Scientist: The target is a bacterial protein containing a polymerase beta nucleotidyltransferase domain. Its site spans helices, strands and loops, facing the first and third helices of a 94-residue minibinder.

Target: MNKKIKENLYHLIKERVVSGYDPRAIYIFGSFARGEETEMSDIDILIEKETDQKLPLRSSYVRSLLRGIAYPLDILVYTSKEINEKKNDQYSVVYNALVGGIKIYERQQSESSKE

Starting binder: NEEESAAEEALYEKIAELFEETVDEYRAVLEAFAASGDEEGGREELKEILEEAFEKMKQYLILDSEISRDVVEDFKSSFKDERFRFEKKLEAQQ

Co-folded model of the target and the binder:
Amino acid sequence: MNKKIKENLYHLIKERVVSGYDPRAIYIFGSFARGEETEMSDIDILIEKETDQKLPLRSSYVRSLLRGIAYPLDILVYTSKEINEKKNDQYSVVYNALVGGIKIYERQQSESSKE
Amino acid sequence: NEEESAAEEALYEKIAELFEETVDEYRAVLEAFAASGDEEGGREELKEILEEAFEKMKQYLILDSEISRDVVEDFKSSFKDERFRFEKKLEAQQ
């Protein structure tokens, strides 16, 4: 895929997800992040977001925000705790996203002094 | 409306239960095939487990097709970590 087209795609994903979901971070990983994508490839997206929802229920809303993107989407939503638990497991998706992925968004920490 | 909210909550509980059961089956198959190296057999059985789970989920979802598709895709995506683990274990065996 053309580099400029890919940058525009990531920008679109970031804009829609940040605006509609307010995550803590967004990562692109897998074949798209490595430049190895084919026309059959999914876009692999890892989202860090605090939630009480059970895992198979977390990403439907995000998927609706991204409707119209021409590629199949593989969307995973994990909490900060779950990411910390998995980040050193080389067999985990989280490890792959953190080591070989592209962080397209991270929420800026508040400058509040008493926290 | 309390009735609609209660029905929706019950549906999500059934989906969550189906997910947990399917994860247990999926993990058992992954462990067996990671040990045996029978990649083709493992992939076929994992595909059947997911297809069965999707058919059950569709029966729970008497819904707008677009909403139902999103929930099915979420269910599928939630197994990404398990599929990735399978592929990594296979690479390590070579």

Colleague: Every structure and binding effect here comes from computation, not measurement. Each mutant is built on, and compared with, the best design so far.

Scientist: What does Ile15Thr do? This first-helix residue only grazes target Leu57.

Colleague: The modelled interaction gets stronger, so the edit stays. Threonine packs against target Pro56 and Leu57, suggesting that a smaller branched side chain fits better.

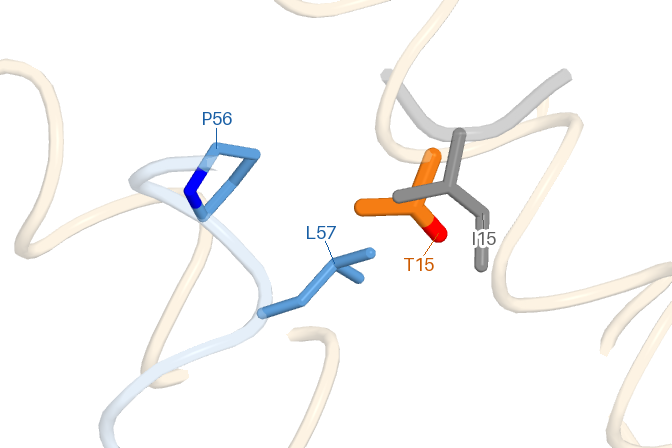
Ile15Thr beside Pro56 and Leu57, with the old side chain gray, the new one orange and target residues blue. Here and below, any dashes link polar atoms that lie close in one sampled model; the text counts only contacts that most of the models share.

Scientist: And Ser78Ile, in the third helix? The serine lies against target Leu55 and Pro56.

Colleague: That is computed to be highly unfavorable, and no reliable bound arrangement emerges. There is probably too little room for isoleucine.

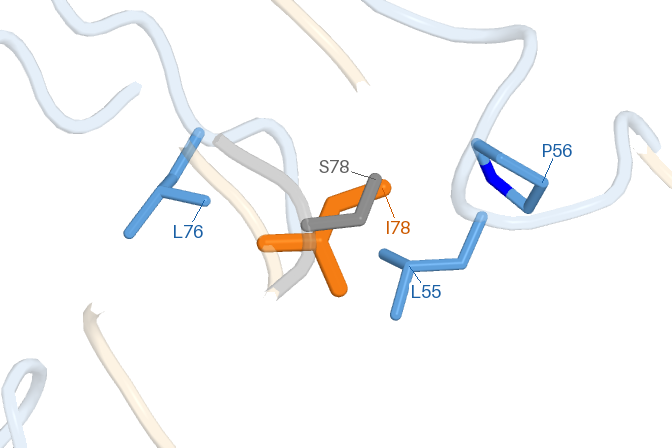
Ser78Ile with target Leu55, Pro56 and Leu76.

Scientist: Binder Asp81 forms a salt bridge with target Lys86 and hydrogen-bonds to the Val93 backbone. What about Asp81Glu?

Colleague: The modelled interaction weakens. Glutamate keeps the backbone bond but trades Lys86 for a hydrogen bond to target Tyr78. Binder Arg83 also loses its salt bridge to target Asp74. Either loss could contribute.

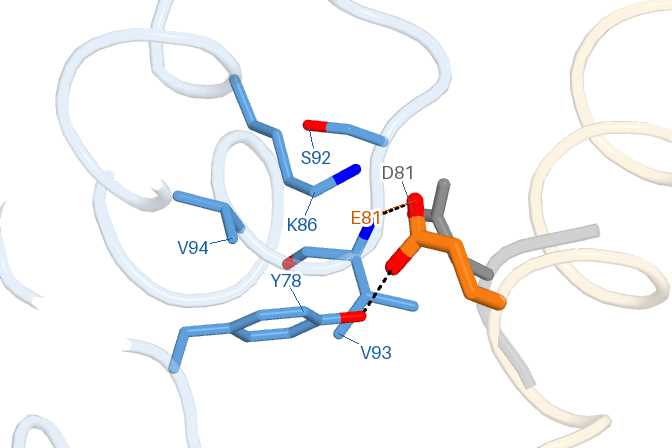
Asp81Glu with target Tyr78, Lys86 and Val93.

Scientist: How does Phe19His fare, where the first helix meets target Leu55 and Pro56?

Colleague: It is computed to be favorable and is carried forward. The smaller, more polar ring still rests on Pro56, though the contacts don't explain the gain.

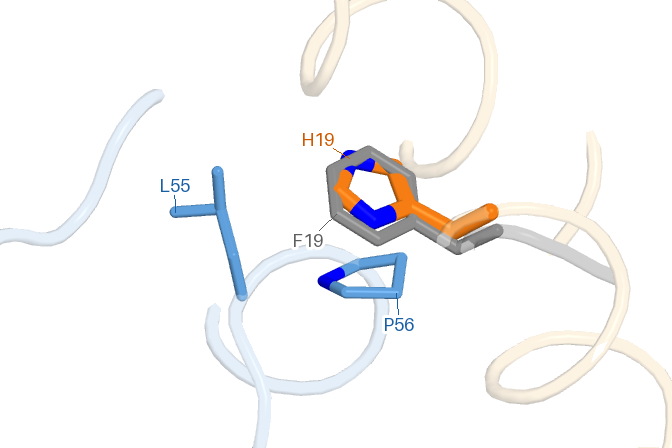
Phe19His with target Leu55 and Pro56.

Scientist: Consider Glu73Leu + Asp74Ser. Both binder residues touch target Arg63, the aspartate through a salt bridge. It also contacts Ser59 and Ser60.

Colleague: The modelled interaction grows stronger, and both are kept. Leu73 packs against Arg63 and makes a backbone hydrogen bond to it. Ser74 hydrogen-bonds to the backbone of target Pro56, Ser59 and Ser60, while binder Phe75 gains a backbone bond to Pro56. A closer fit may outweigh the lost salt bridge, but neither edit can be credited alone.

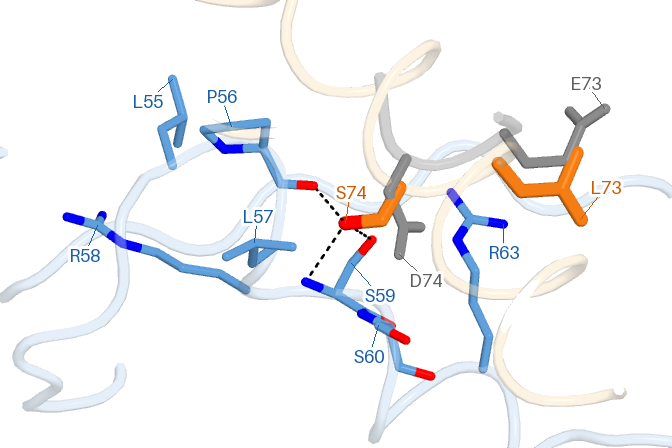
Glu73Leu + Asp74Ser along target Pro56, Ser59, Ser60 and Arg63.

Scientist: What of Val71Ala? The valine just brushes target Pro56, Leu57 and Ser60.

Colleague: The edit is computed to be unfavorable. Alanine no longer reaches Pro56. Valine's bulk may help fill the interface or support the binder's helices.

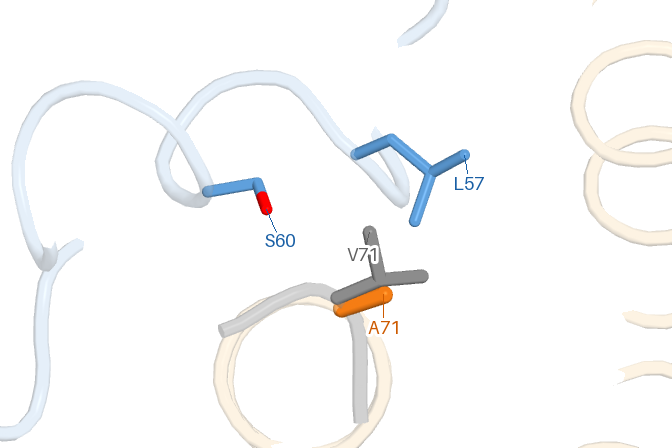
Val71Ala near target Leu57 and Ser60.

Scientist: Binder Lys89, late in the third helix, leans on target Tyr91. What happens with Lys89Tyr?

Colleague: The modelled interaction is essentially unchanged, so lysine stays. Tyrosine packs on the same ring, suggesting that positive charge is dispensable here.

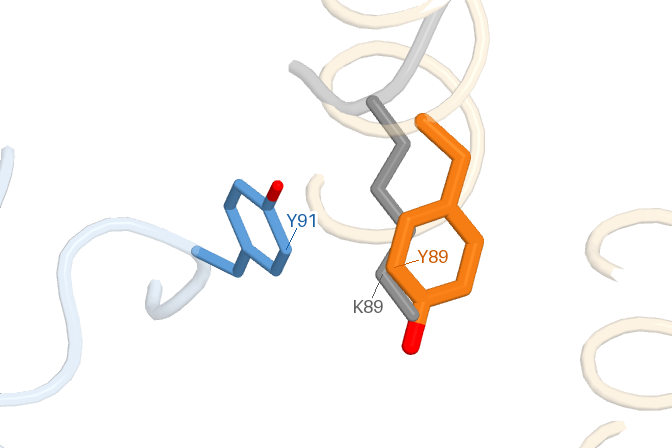
Lys89Tyr beside target Tyr91.

Scientist: And Tyr12Asn + Lys89Glu? The original residues contact target Leu57 and Tyr91, respectively.

Colleague: The modelled interaction becomes much weaker. Asn12 touches target Lys54 and Leu57, and Glu89 still meets Tyr91. Losing the aromatic cover over Leu57 could matter, as could the charge reversal.

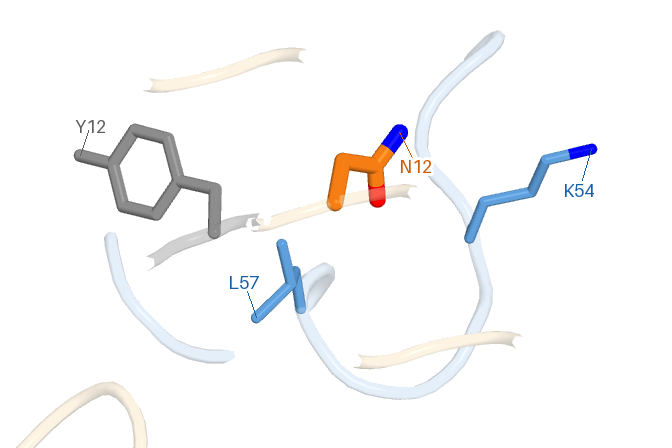
Tyr12Asn with target Lys54 and Leu57.

Scientist: What does Asp81Val do to the link with target Lys86 and Val93?

Colleague: It is computed to be unfavorable. Valine packs against target Leu76 and Val93 but makes neither of aspartate's polar bonds, and binder Arg83 loses its salt bridge. Hydrophobic contact apparently cannot compensate.

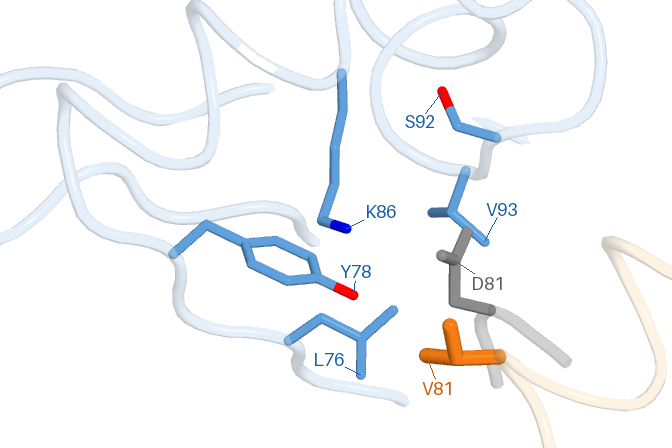
Asp81Val among target Leu76, Lys86 and Val93.

Scientist: How about Asp81Glu on the present design, where aspartate still holds target Lys86 and Val93?

Colleague: This time the modelled interaction holds about level, and aspartate remains. Glutamate again swaps Lys86 for Tyr78 and keeps the Val93 bond, but binder Arg83 retains its salt bridge. The cost seems to depend on the surroundings.

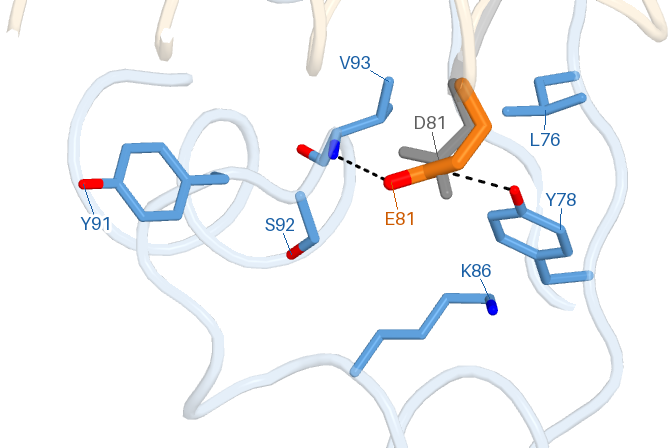
Asp81Glu with target Tyr78, Lys86, Ser92 and Val93.

Scientist: Take Tyr12Asn + Phe84Leu. The tyrosine covers target Leu57, and the phenylalanine spans Tyr91, Ser92, Val93 and Asn96.

Colleague: This mutant is computed to be strongly unfavorable. Asn12 again touches Lys54 and Leu57, while Leu84 retains only Val93. That shrunken contact is a plausible cause, but Tyr12Asn appears in both poorly faring pairs and may share the blame.

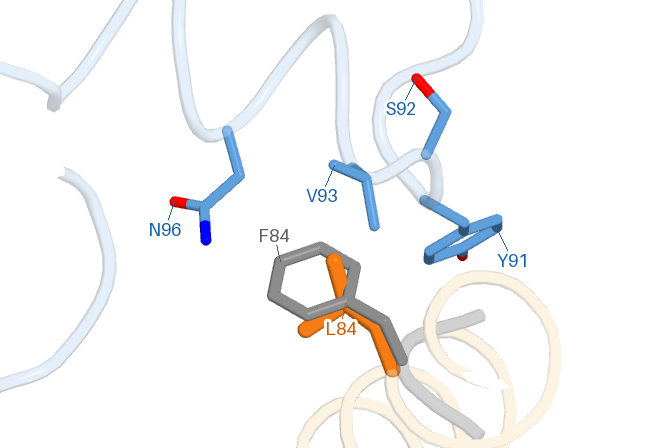
Phe84Leu with target Tyr91, Ser92, Val93 and Asn96.

Scientist: Binder Lys88 also lies against target Tyr91. What about Lys88Leu?

Colleague: The modelled interaction weakens sharply. Leucine still touches Tyr91, so the local contacts say little. Binder Arg83 loses its salt bridge to target Asp74, perhaps reflecting a shifted helix.

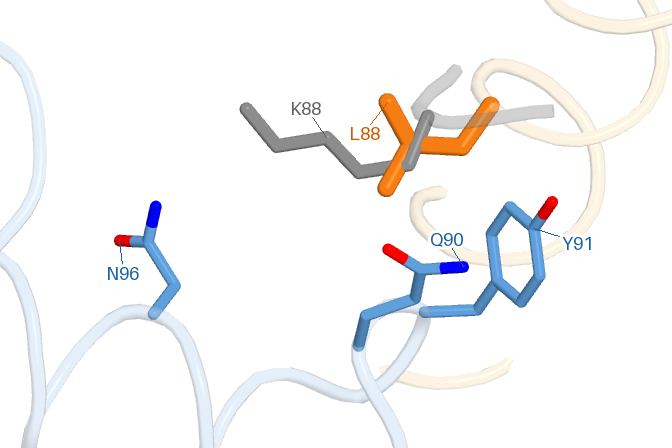
Lys88Leu near target Gln90, Tyr91 and Asn96.

Scientist: And Leu73Lys + Ser74Gln? The leucine sits on target Arg63, and the serine bonds to Pro56, Ser59 and Ser60.

Colleague: Together they are computed to be unfavorable. Lys73 puts positive charge beside Arg63, and Gln74 touches Ser59 without serine's hydrogen bonds. Repulsion, crowding or both could be responsible.

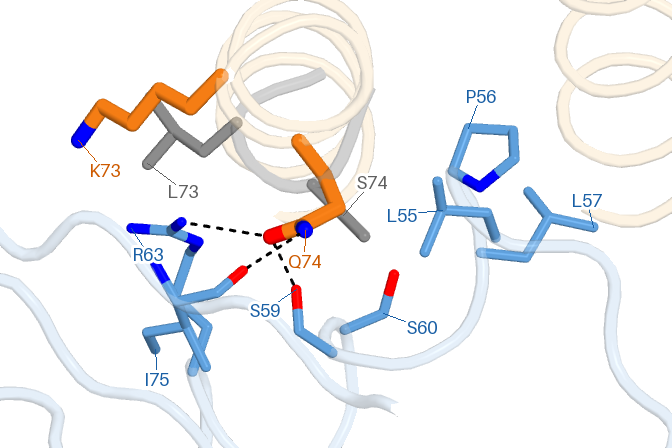
Leu73Lys + Ser74Gln along target Pro56, Ser59, Ser60 and Arg63.

Scientist: What does Phe84Tyr change? That ring contacts target Tyr91, Ser92, Val93 and Asn96.

Colleague: The modelled interaction stays much the same, so phenylalanine remains. Tyrosine preserves the packing and adds a hydrogen bond to Asn96, which may merely replace bonds to water.

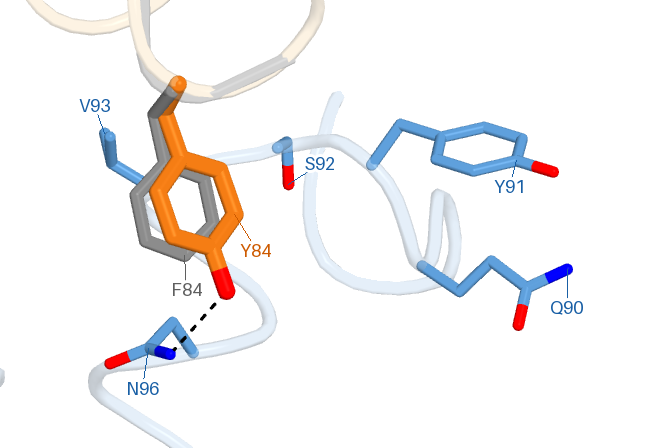
Phe84Tyr with target Tyr91, Ser92, Val93 and Asn96.

Scientist: How does Asp81His compare with aspartate's hold on target Lys86 and Val93?

Colleague: The modelled interaction is far weaker. Histidine hydrogen-bonds to target Asp74 and packs on Leu76 and Val93, but drops both original polar bonds. Binder Thr15 and Ser74 also lose contacts with Pro56, so the ring may disturb the wider fit.

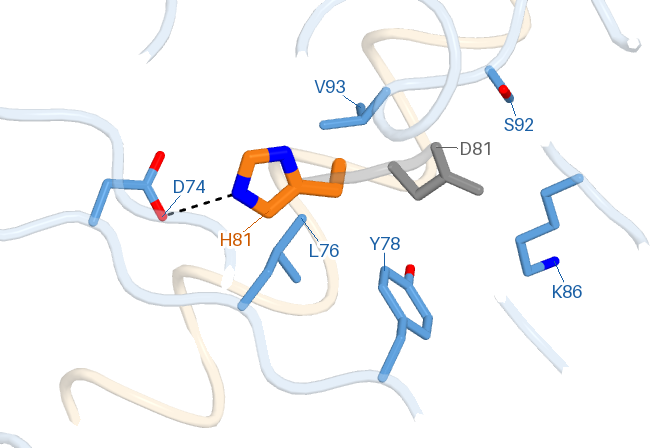
Asp81His among target Asp74, Leu76, Lys86 and Val93.

Scientist: Binder Ile67, early in the third helix, hardly reaches target Ser60. What about Ile67Pro?

Colleague: That edit is computed to be unfavorable. Proline makes no lasting target contact and, lacking a backbone amide hydrogen, may distort the helix.

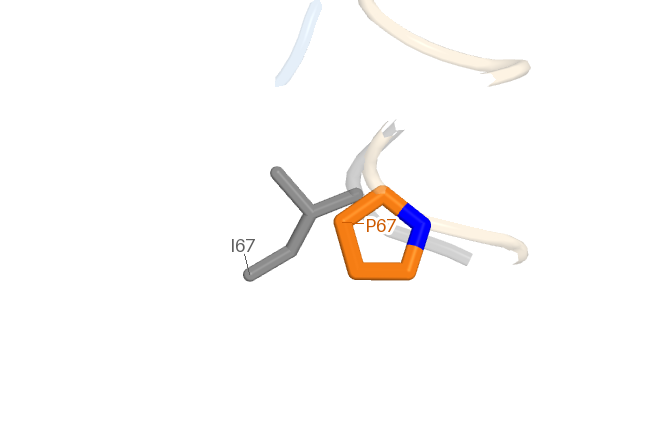
Ile67Pro, with no target residue close enough to draw.

Scientist: And Asp70Asn? The aspartate packs on target Ser60 and Arg63 and forms a salt bridge with Arg67.

Colleague: There is little change in the modelled interaction, and the edit is not kept. Asparagine preserves the packing without the salt bridge, which therefore seems to add little.

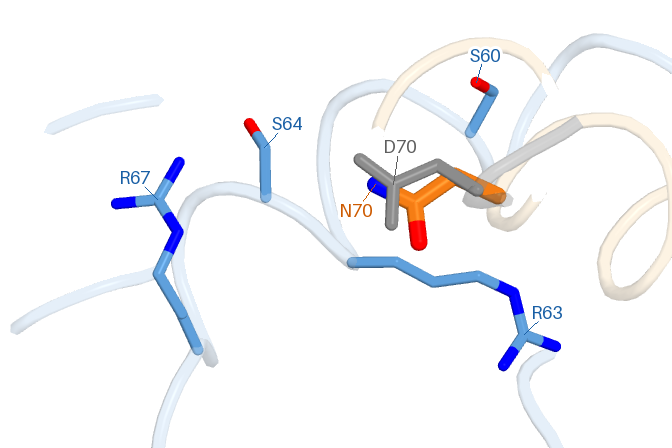
Asp70Asn with target Ser60, Arg63 and Arg67.

Scientist: Which design is best overall?

Colleague: The one carrying Ile15Thr + Phe19His + Glu73Leu + Asp74Ser. Its modelled interaction is far stronger than the starting binder's, and the interface is confidently predicted.

Final binder: NEEESAAEEALYEKTAELHEETVDEYRAVLEAFAASGDEEGGREELKEILEEAFEKMKQYLILDSEISRDVVLSFKSSFKDERFRFEKKLEAQQ

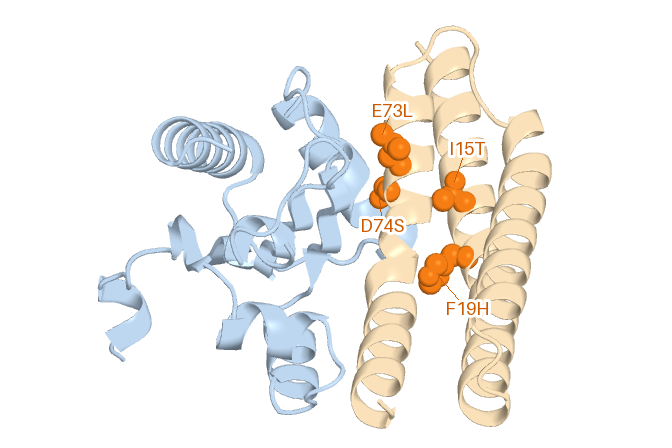
The final complex, with the target pale blue, the binder pale orange and side chains that differ from the start as orange spheres.

Scientist: So what does this target want from a binder?

Colleague: Along the target helix from Leu55 to Ser60, the predictions favor a close fit: binder Thr15, His19, Val71 and a small Ser78. They favor hydrogen-bonding Ser74 paired with Leu73 against target Arg63, and probably aromatic Tyr12 over target Leu57.

At the other end, they favor an acid at binder position 81, with aspartate the safer choice, an aromatic ring at 84, and Lys88 beside target Tyr91. Binder Asp70 and Lys89 tolerate asparagine and tyrosine, respectively.

The predictions argue against isoleucine at binder position 78, valine or histidine at 81, leucine at 88, alanine at 71, proline at 67, and lysine at 73 combined with glutamine at 74.